The binder covered a mostly helical surface of its target, a Death-on-curing family protein, where aromatic and aliphatic side chains lay among acidic and basic ones. The binder itself was a helical minibinder of 72 residues. All structures and effects on binding described here were computed predictions, not laboratory measurements.

Target sequence: MLTPKFITWDEVLDIHTDQIFSFGGSVGIRDEGLLESALAQPQVTFAGELLHPTIYEQAAAYLYHLAMNHPFIDGNKRTAFAVMDTFLRLNGYALNLTDEQAYNLVIQVVNHQISKEELIGYLQSAN

Starting binder sequence: MSESERDLRSKIKLLYRAVFGEGADEKISEETLERAVRIQREIAEANPADDDDADLVVFLKHRRALIELFKQ

Co-folded model of the target and the binder:
Amino acid sequence: MLTPKFITWDEVLDIHTDQIFSFGGSVGIRDEGLLESALAQPQVTFAGELLHPTIYEQAAAYLYHLAMNHPFIDGNKRTAFAVMDTFLRLNGYALNLTDEQAYNLVIQVVNHQISKEELIGYLQSAN
Amino acid sequence: MSESERDLRSKIKLLYRAVFGEGADEKISEETLERAVRIQREIAEANPADDDDADLVVFLKHRRALIELFKQ
């Protein structure tokens, strides 16, 4: 069984900085504790087992917790999607979403219109 | 080559490495880099919004275009 290639703190900061320089906004972390909390979620365990055992569950945790925790000054939506999408690609998967579907998905997360469980189901069905 | 174009190339290489892994950006052809720079400029110029939701739209279009270019 292959261990998932999780995204590190430094890799998330690289992704954040890149898309801020490319598309605008203020670079930087607004709340380090909330960033740390969000990045821990894909790997969180309960009773010695991953709470999110599949790649798509882990990917959903990245998007959901980064977008909802709002750990950066700007670009939280872009960074949350980029981190989730990068994680999937590093692990050999790709989302089969149009740009409009991806936009709507991210907006639904930040507007509290989709639960994490619903997001997981959506990502599992969209491959 | 201008300084702004050099900066864009560096950011494109960073994105390529983040998506495809360590060392991958050493394999990007000059033609691919030039096309990626052009795509980034065209998308940004066509969508000059500066609010967070509009920036998300531009970001998604650009990311898809770059990833598709990289797969060629």
């Amino acid at each position: 069984m292959l261990t998932p290639k999780f995204i590190t703190w430094d890799e998330v900061l690289d992704i954040h900085t890149d898309q801020i320089f490319s598309f605008g906004g203020s670079v930087g972390i607004r709340d380090e504790g909330l960033l740390e909390s969000a990045l821990a979620q894909p790997q969180v365990t309960f009773a010695g087992e991953l709470l999110h055992p599949t790649i798509y569950e882990q990917a959903a945790a990245y998007l959901y917790h980064l977008a909802m925790n709002h750990p950066f000054i700007d670009g939280n939506k872009r960074t949350a999607f980029a981190v989730m999408d990068t994680f999937l690609r590093l692990n050999g998967y790709a989302l089969n979403l149009t740009d409009e579907q991806a936009y709507n998905l991210v907006i639904q997360v930040v507007n509290h219109q989709i639960s994490k469980e619903e997001l997981i189901g959506y990502l599992q069905s969209a491959n | 080559m201008s300084e702004s174009e050099r900066d864009l190339r560096s950011k494109i290489k960073l994105l390529y490495r983040a998506v495809f892994g360590e060392g991958a950006d050493e394999k990007i052809s000059e033609e691919t880099l030039e096309r990626a720079v052009r795509i980034q400029r065209e998308i940004a110029e066509a969508n000059p919004a500066d609010d967070d939701d509009a920036d998300l739209v531009v970001f998604l279009k650009h990311r898809r275009a770059l990833i598709e270019l990289f797969k060629q």

Each variant made a single mutation in the working design, meaning the best binder so far, and was judged against it. At the start, most of the contact came from the binder's helix 3, where Leu56, Phe59 and Leu60 lay against the target between charged neighbours.

Asp7Ala changed a residue in helix 1 that had no consistent contact with the target. This variant was predicted to gain a great deal of affinity, and it became the working design. Ala7 rested against the target's Thr17 and Asp18, while the binder's Leu8, Ser10 and Lys11 picked up contacts with the target's Asp18, Asp14 and Ile15, respectively. The aspartate had probably been repelled by this acidic stretch, so that removing it let the helix settle. A residue can matter even when it touches nothing on the target.

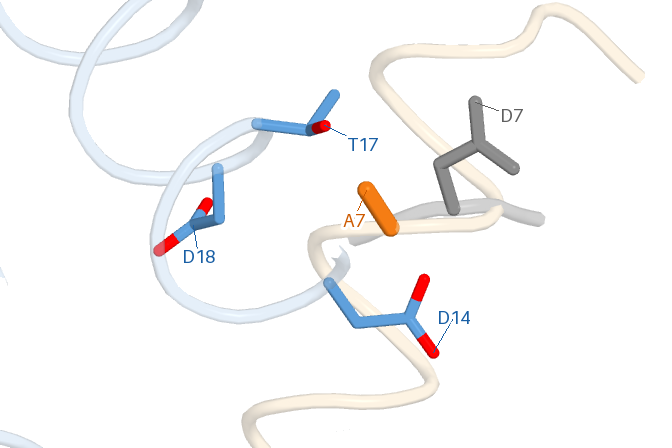
Asp7Ala near the target's Asp14, Thr17 and Asp18, with the old binder laid onto the new pose, the old side chain in gray, the new one in orange and target residues in blue. Each close-up shows one of several predicted models, with close polar atoms joined by dashes; the text counts only contacts that most of the models share.

Val57Glu replaced a helix 3 valine that lay against the target's Tyr103. With this mutation the binder was expected to bind more tightly, and it was carried forward. Glu57 leaned on the same ring and formed no salt bridge. A longer side chain with a polar tip may have suited a partly exposed site, although the contacts did not clearly explain the gain.

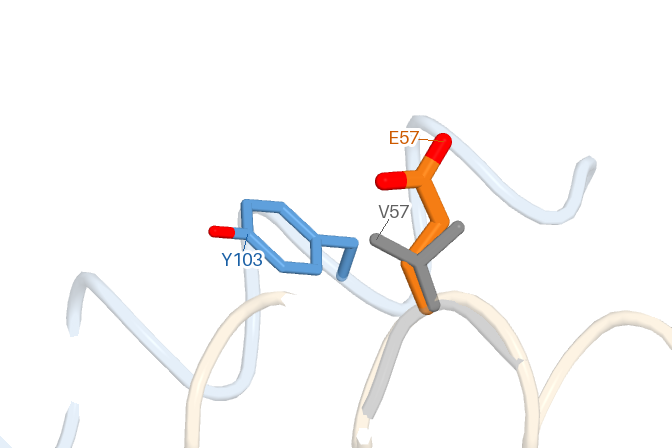
Val57Glu beside the target's Tyr103.

Arg17Met altered a helix 1 arginine that formed a salt bridge with the target's Glu11 and touched its Leu90. In the prediction, the mutation appeared to compromise binding, so Arg17 stayed. Methionine still reached Leu90 but could not pair with Glu11, and the binder's Leu14 lost its own contact with Leu90. Arginine offers both a hydrocarbon stem and a charged tip, and methionine apparently replaced only the stem.

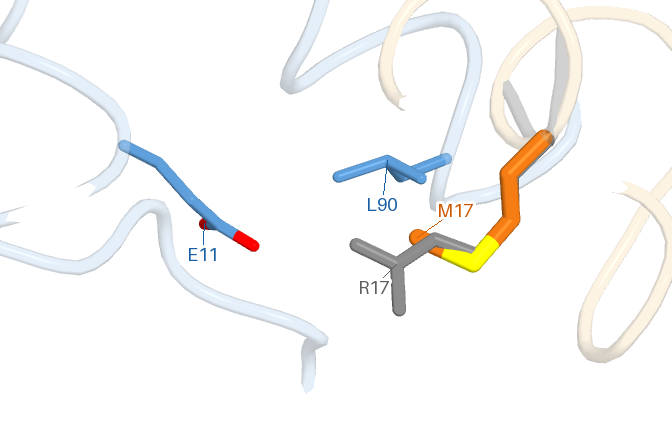
Arg17Met with the target's Glu11 and Leu90.

Asp52Asn put an amide in place of a helix 3 carboxylate that paired with the target's Lys77 and Arg78. For this binder, the modelled association was disfavored relative to the working design, and the mutation was dropped. Asn52 made no lasting contact with the target. Because the two side chains are nearly the same size and shape, the comparison pointed to negative charge as the useful property.

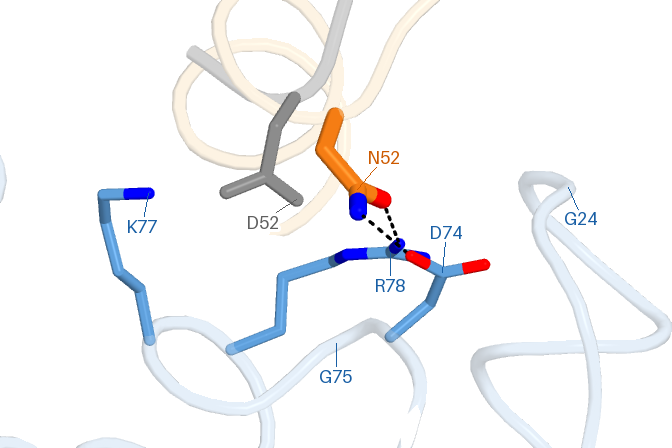
Asp52Asn with the target's Lys77 and Arg78 and the nearby Gly24, Asp74 and Gly75.

Ser4Arg lengthened a side chain near the start of helix 1 that touched the target's Phe21. The variant was predicted to keep about the same affinity, and Ser4 was retained. Arg4 stayed against Phe21 and added a hydrogen bond to its backbone. Any benefit may have been offset by the cost of holding a long, flexible side chain still.

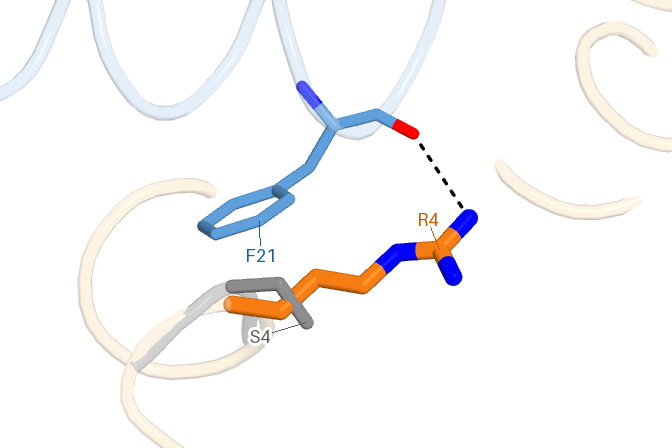
Ser4Arg next to the target's Phe21.

Gln40Leu changed a helix 2 glutamine that hydrogen-bonded to the target's Asp18 and Ser22 and fitted against its Ser22 and Phe23. With leucine here, the binder was expected to bind much less tightly, and the variant was set aside. Leu40 only grazed Asp18 and Ser22, and the salt bridge between the binder's Arg6 and the target's Asp14 also disappeared. A leucine side chain cannot form hydrogen bonds, so it likely left these polar target groups poorly satisfied.

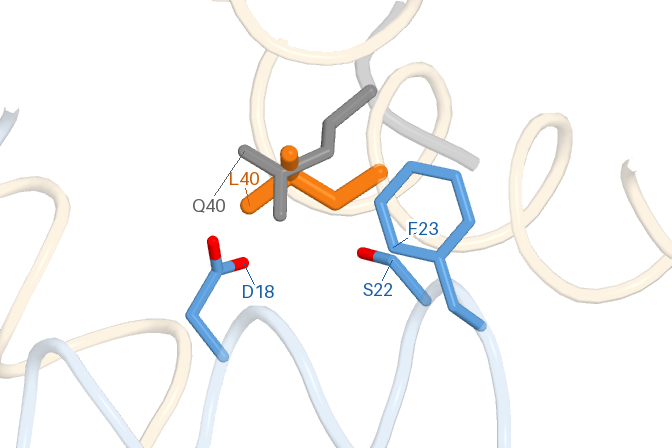
Gln40Leu facing the target's Asp18, Ser22 and Phe23.

Arg63Asn shortened a helix 3 residue that lay against the target's Ala82 and Asp85, formed a salt bridge with Asp85 and hydrogen-bonded to Thr86, all close to the positive charge of the target's Arg89. As computed, the mutation appeared to compromise binding severely, and it was not kept. Asn63 made only a hydrogen bond to Asp85, and farther away the binder's Asp52 lost its salt bridge to the target's Arg78. Lost reach, lost charge or both could have been responsible.

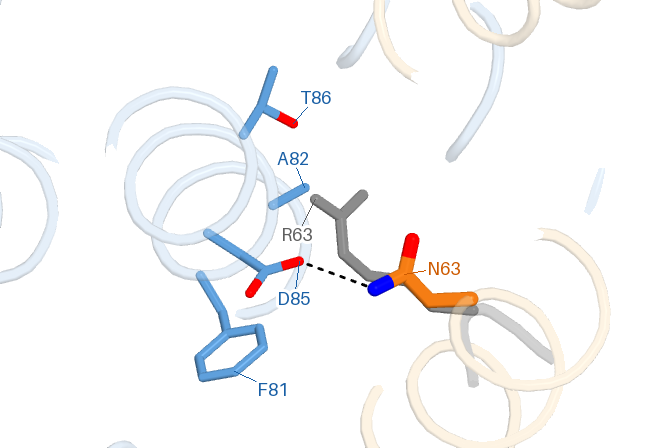
Arg63Asn among the target's Phe81, Ala82, Asp85 and Thr86.

Gln40Lys returned to the glutamine that bonded to the target's Asp18 and Ser22 and touched its Phe23. The predicted association was less favorable than that of the working design, so Gln40 remained. Lys40 formed a salt bridge with Asp18 but gave up Ser22 and Phe23, and the contacts of helix 1 shifted. Keeping a polar link may explain why lysine cost less than leucine, but neither reproduced the way the glutamine amide joined Asp18 and Ser22.

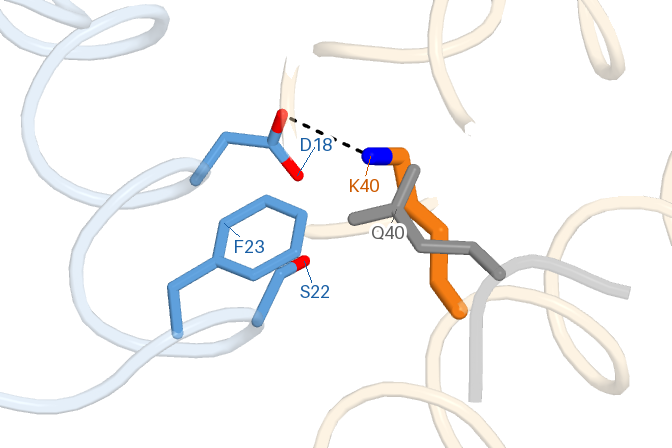
Gln40Lys facing the target's Asp18, Ser22 and Phe23.

Asp55Ala trimmed a helix 3 aspartate that, in the working design, touched the target's Arg78 without forming a salt bridge. The variant gained predicted affinity and became the working design. Ala55 still touched Arg78. The binder's Phe59 and Leu60 gained contacts with the target's Phe81 and Asp99, respectively, while some contacts elsewhere lapsed. Alanine favors a helix more than aspartate does and is easier to remove from water, and either property could have helped.

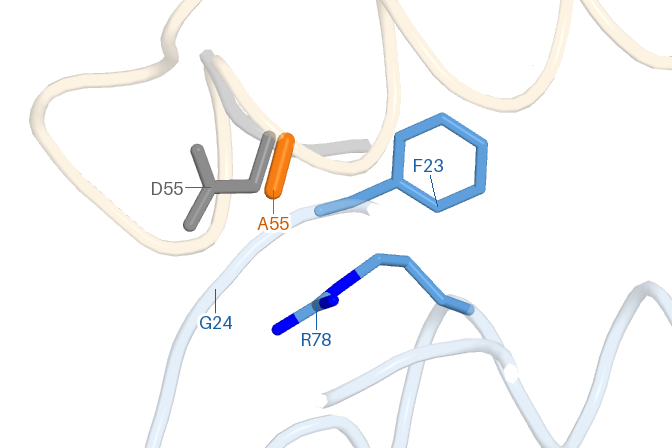
Asp55Ala with the target's Phe23, Gly24 and Arg78.

Ala55Arg then replaced that alanine, which rested on the target's Arg78, with a long, positive side chain. The binder was expected to bind about as tightly as before, and Ala55 stayed. Arg55 hydrogen-bonded to the backbone of the target's Phe23 and lay along Phe23, Gly24 and Arg78, but it brought its charge close to that of Arg78. The added contacts and the repulsion may have roughly cancelled.

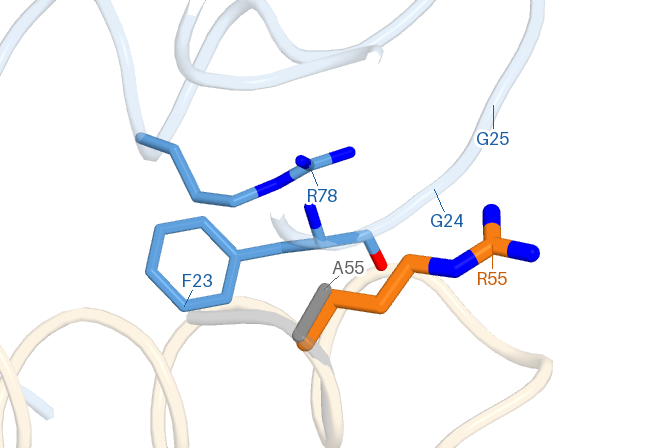
Ala55Arg with the target's Phe23, Gly24, Gly25 and Arg78.

Ala44Gly removed a helix 2 methyl group that sat against the target's Ser22 and Phe23. In the model, the mutation appeared to be neutral, and it was not adopted. Gly44 made only a glancing contact with Ser22, which suggested that the methyl group had contributed little.

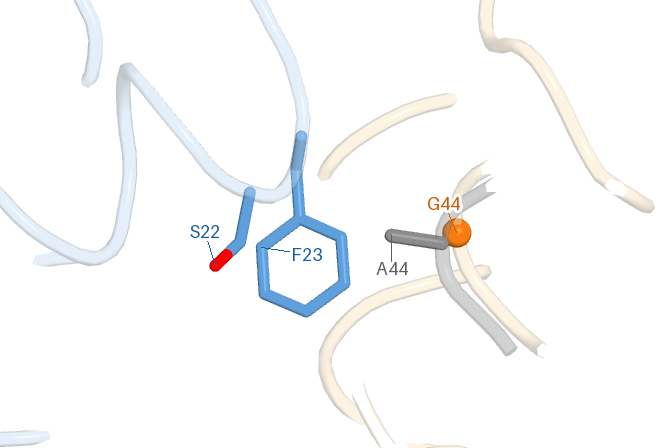
Ala44Gly beside the target's Ser22 and Phe23.

Ala18Trp introduced a large aromatic side chain where a helix 1 alanine met the target's Arg89 and Leu90. For this binder, the computed association was strongly disfavored relative to the working design, which kept Ala18. Trp18 lay against the target's Glu11 and Ile15 instead. At the other end of the helix, the binder's Ser4, Arg6 and Ala7 lost contacts with the target's Phe21, Asp14 and Thr17. The ring probably could not fit where the methyl group had been, and so displaced the helix.

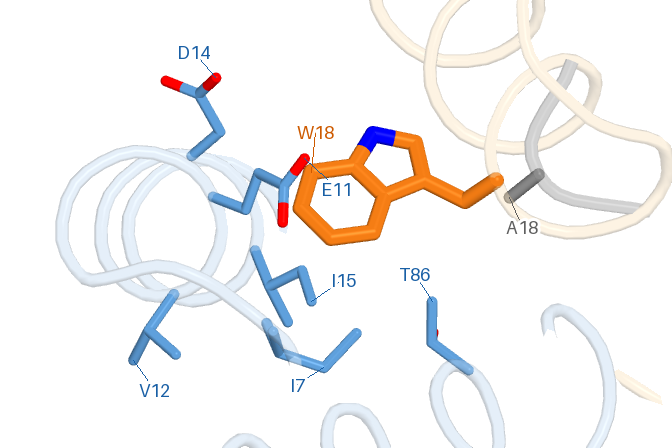
Ala18Trp near target residues including Glu11, Asp14, Ile15 and Thr86, with the old binder laid onto the new pose.

Leu8His exchanged a helix 1 leucine that lay against the target's Asp18. The variant was predicted to gain affinity and took over as the working design. His8 hydrogen-bonded to Asp18 and nestled against Asp18, Phe21 and Ser22 of the target. Histidine likely suited this mixed patch because its ring offers both a flat packing surface and a hydrogen-bond donor for the carboxylate.

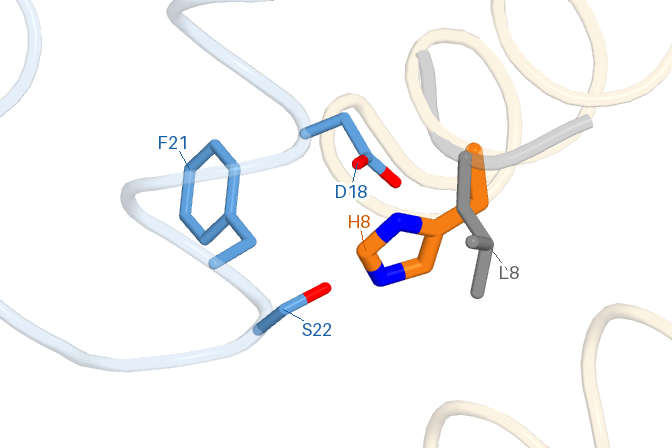
Leu8His with the target's Asp18, Phe21 and Ser22.

Glu57Arg reversed the charge of the helix 3 residue resting on the target's Tyr103. With arginine, the binder was expected to bind about as tightly, so Glu57 was retained. Arg57 kept the contact with Tyr103 and added a salt bridge to the target's Glu100. Since opposite charges fared alike, and glutamate had outranked valine, length and polarity seemed to matter more here than the sign of the charge.

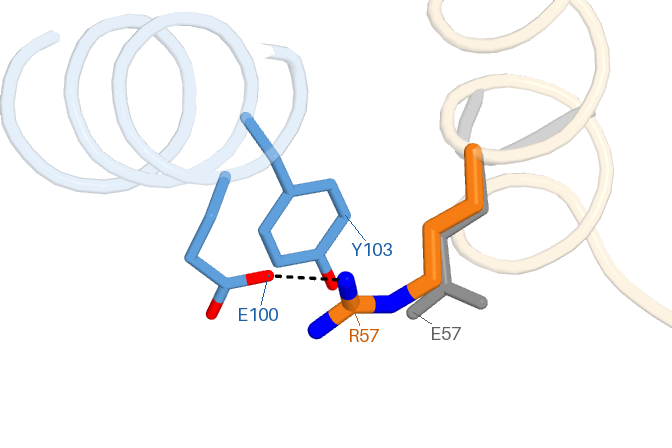
Glu57Arg beside the target's Glu100 and Tyr103.

His62Ala shortened a helix 3 histidine that by then had no stable contact with the target. In the prediction, the mutation appeared to boost binding, and it was carried forward. Ala62 touched the target's Phe23, the binder's His8 gained a hydrogen bond to the target's Ser22, and the binder's Lys11 and Arg17 met the target's Ile15 and Leu90. Some other contacts were lost. The smaller side chain may have allowed a closer fit around Phe23.

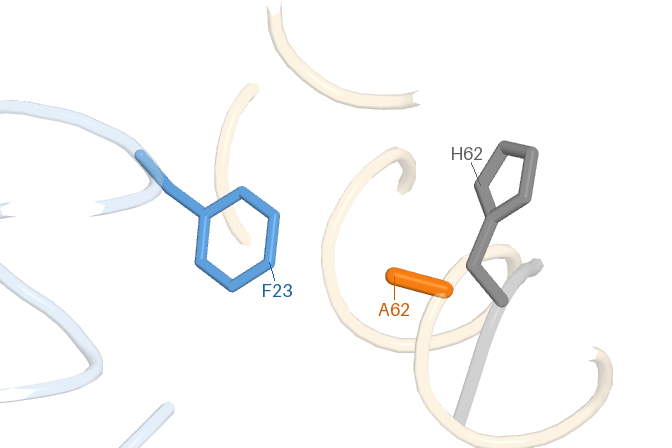
His62Ala next to the target's Phe23.

Phe59His changed a helix 3 ring surrounded by the target's Gln19, Phe23, Arg78, Phe81 and Ala82. The modelled association was on par with that of the working design, and Phe59 stayed. His59 kept contact with Gln19, Phe23 and Ala82 and added a hydrogen bond to Gln19, which may have made up for the packing lost against Arg78 and Phe81.

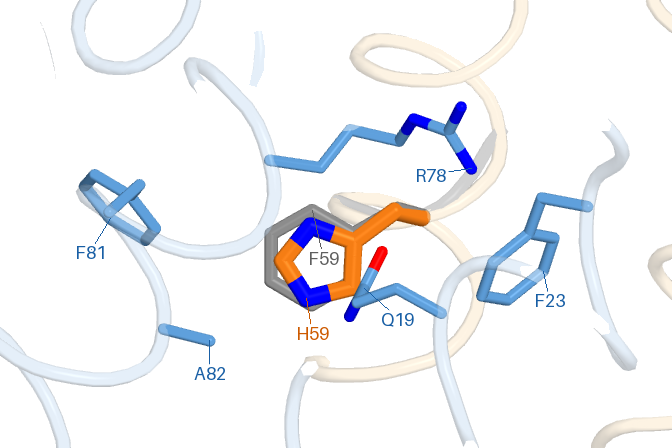
Phe59His among the target's Gln19, Phe23, Arg78, Phe81 and Ala82.

Arg63His replaced the arginine that lay against and paired with the target's Asp85, bonded to its Thr86 and sat near its Arg89. The variant was predicted to keep roughly the same affinity and was not adopted. His63 both hydrogen-bonded to Asp85 and rested against it, and the binder's Ile67 gained a contact with Arg89. Asparagine had made the hydrogen bond without the packing, so close contact with Asp85 may have mattered more than a full positive charge.

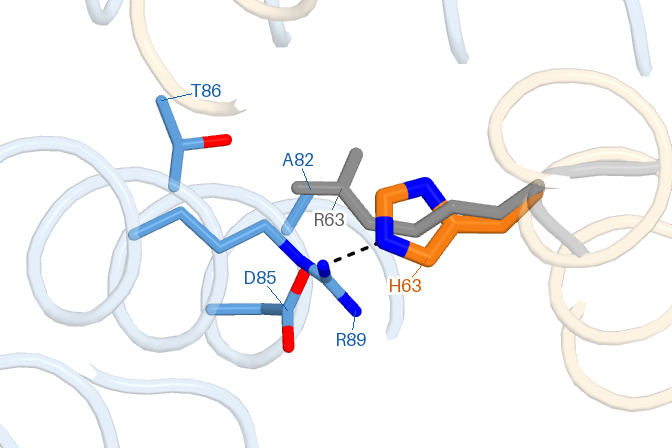
Arg63His with the target's Ala82, Asp85, Thr86 and Arg89.

The best design of the series carried Asp7Ala/Leu8His/Asp55Ala/Val57Glu/His62Ala. It was predicted to bind far better than the starting binder, and its interface was modelled with confidence.

Final binder sequence: MSESERAHRSKIKLLYRAVFGEGADEKISEETLERAVRIQREIAEANPADDDDAALEVFLKARRALIELFKQ

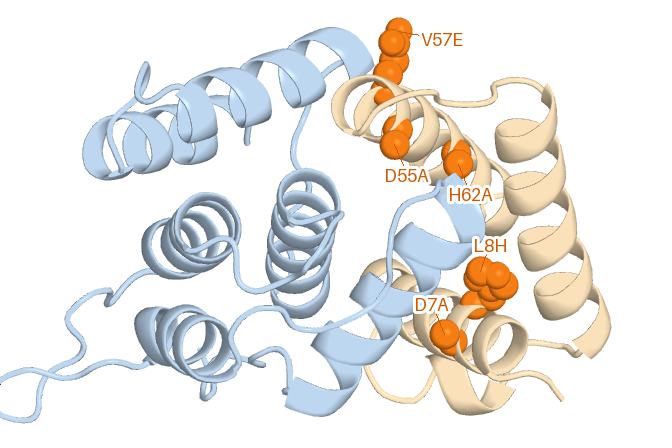
The whole final complex, with the target in pale blue, the binder in pale orange and the side chains that differ from the start as orange spheres.

Taken together, the predictions favored a binder whose helix 3 laid Leu56, Phe59 and Leu60 across the target's Phe23, Phe81 and Tyr103, with histidine an acceptable ring at position 59. The leucines were never varied, so their role rested on contacts alone. Around this core, the preferred binder had an acid at 52 for the target's Lys77 and Arg78, arginine or histidine at 63 for its Asp85, and a long polar side chain at 57 against its Tyr103. Alanine served well at 55 and 62, with arginine tolerated at 55. In the other helices, the predictions favored glutamine at 40 and histidine at 8 for the target's Asp18 and Ser22, arginine at 17 for its Glu11, and small side chains at 7 and 18.

The choices to avoid in the binder were aspartate at 7 or 55, a bulky ring at 18, loss of charge at 17 or 52, leucine or lysine at 40, and a short amide at 63. Extra polar bonds from arginine at 4, 55 or 57 brought no predicted gain, so a new contact was not by itself a sign of a better design.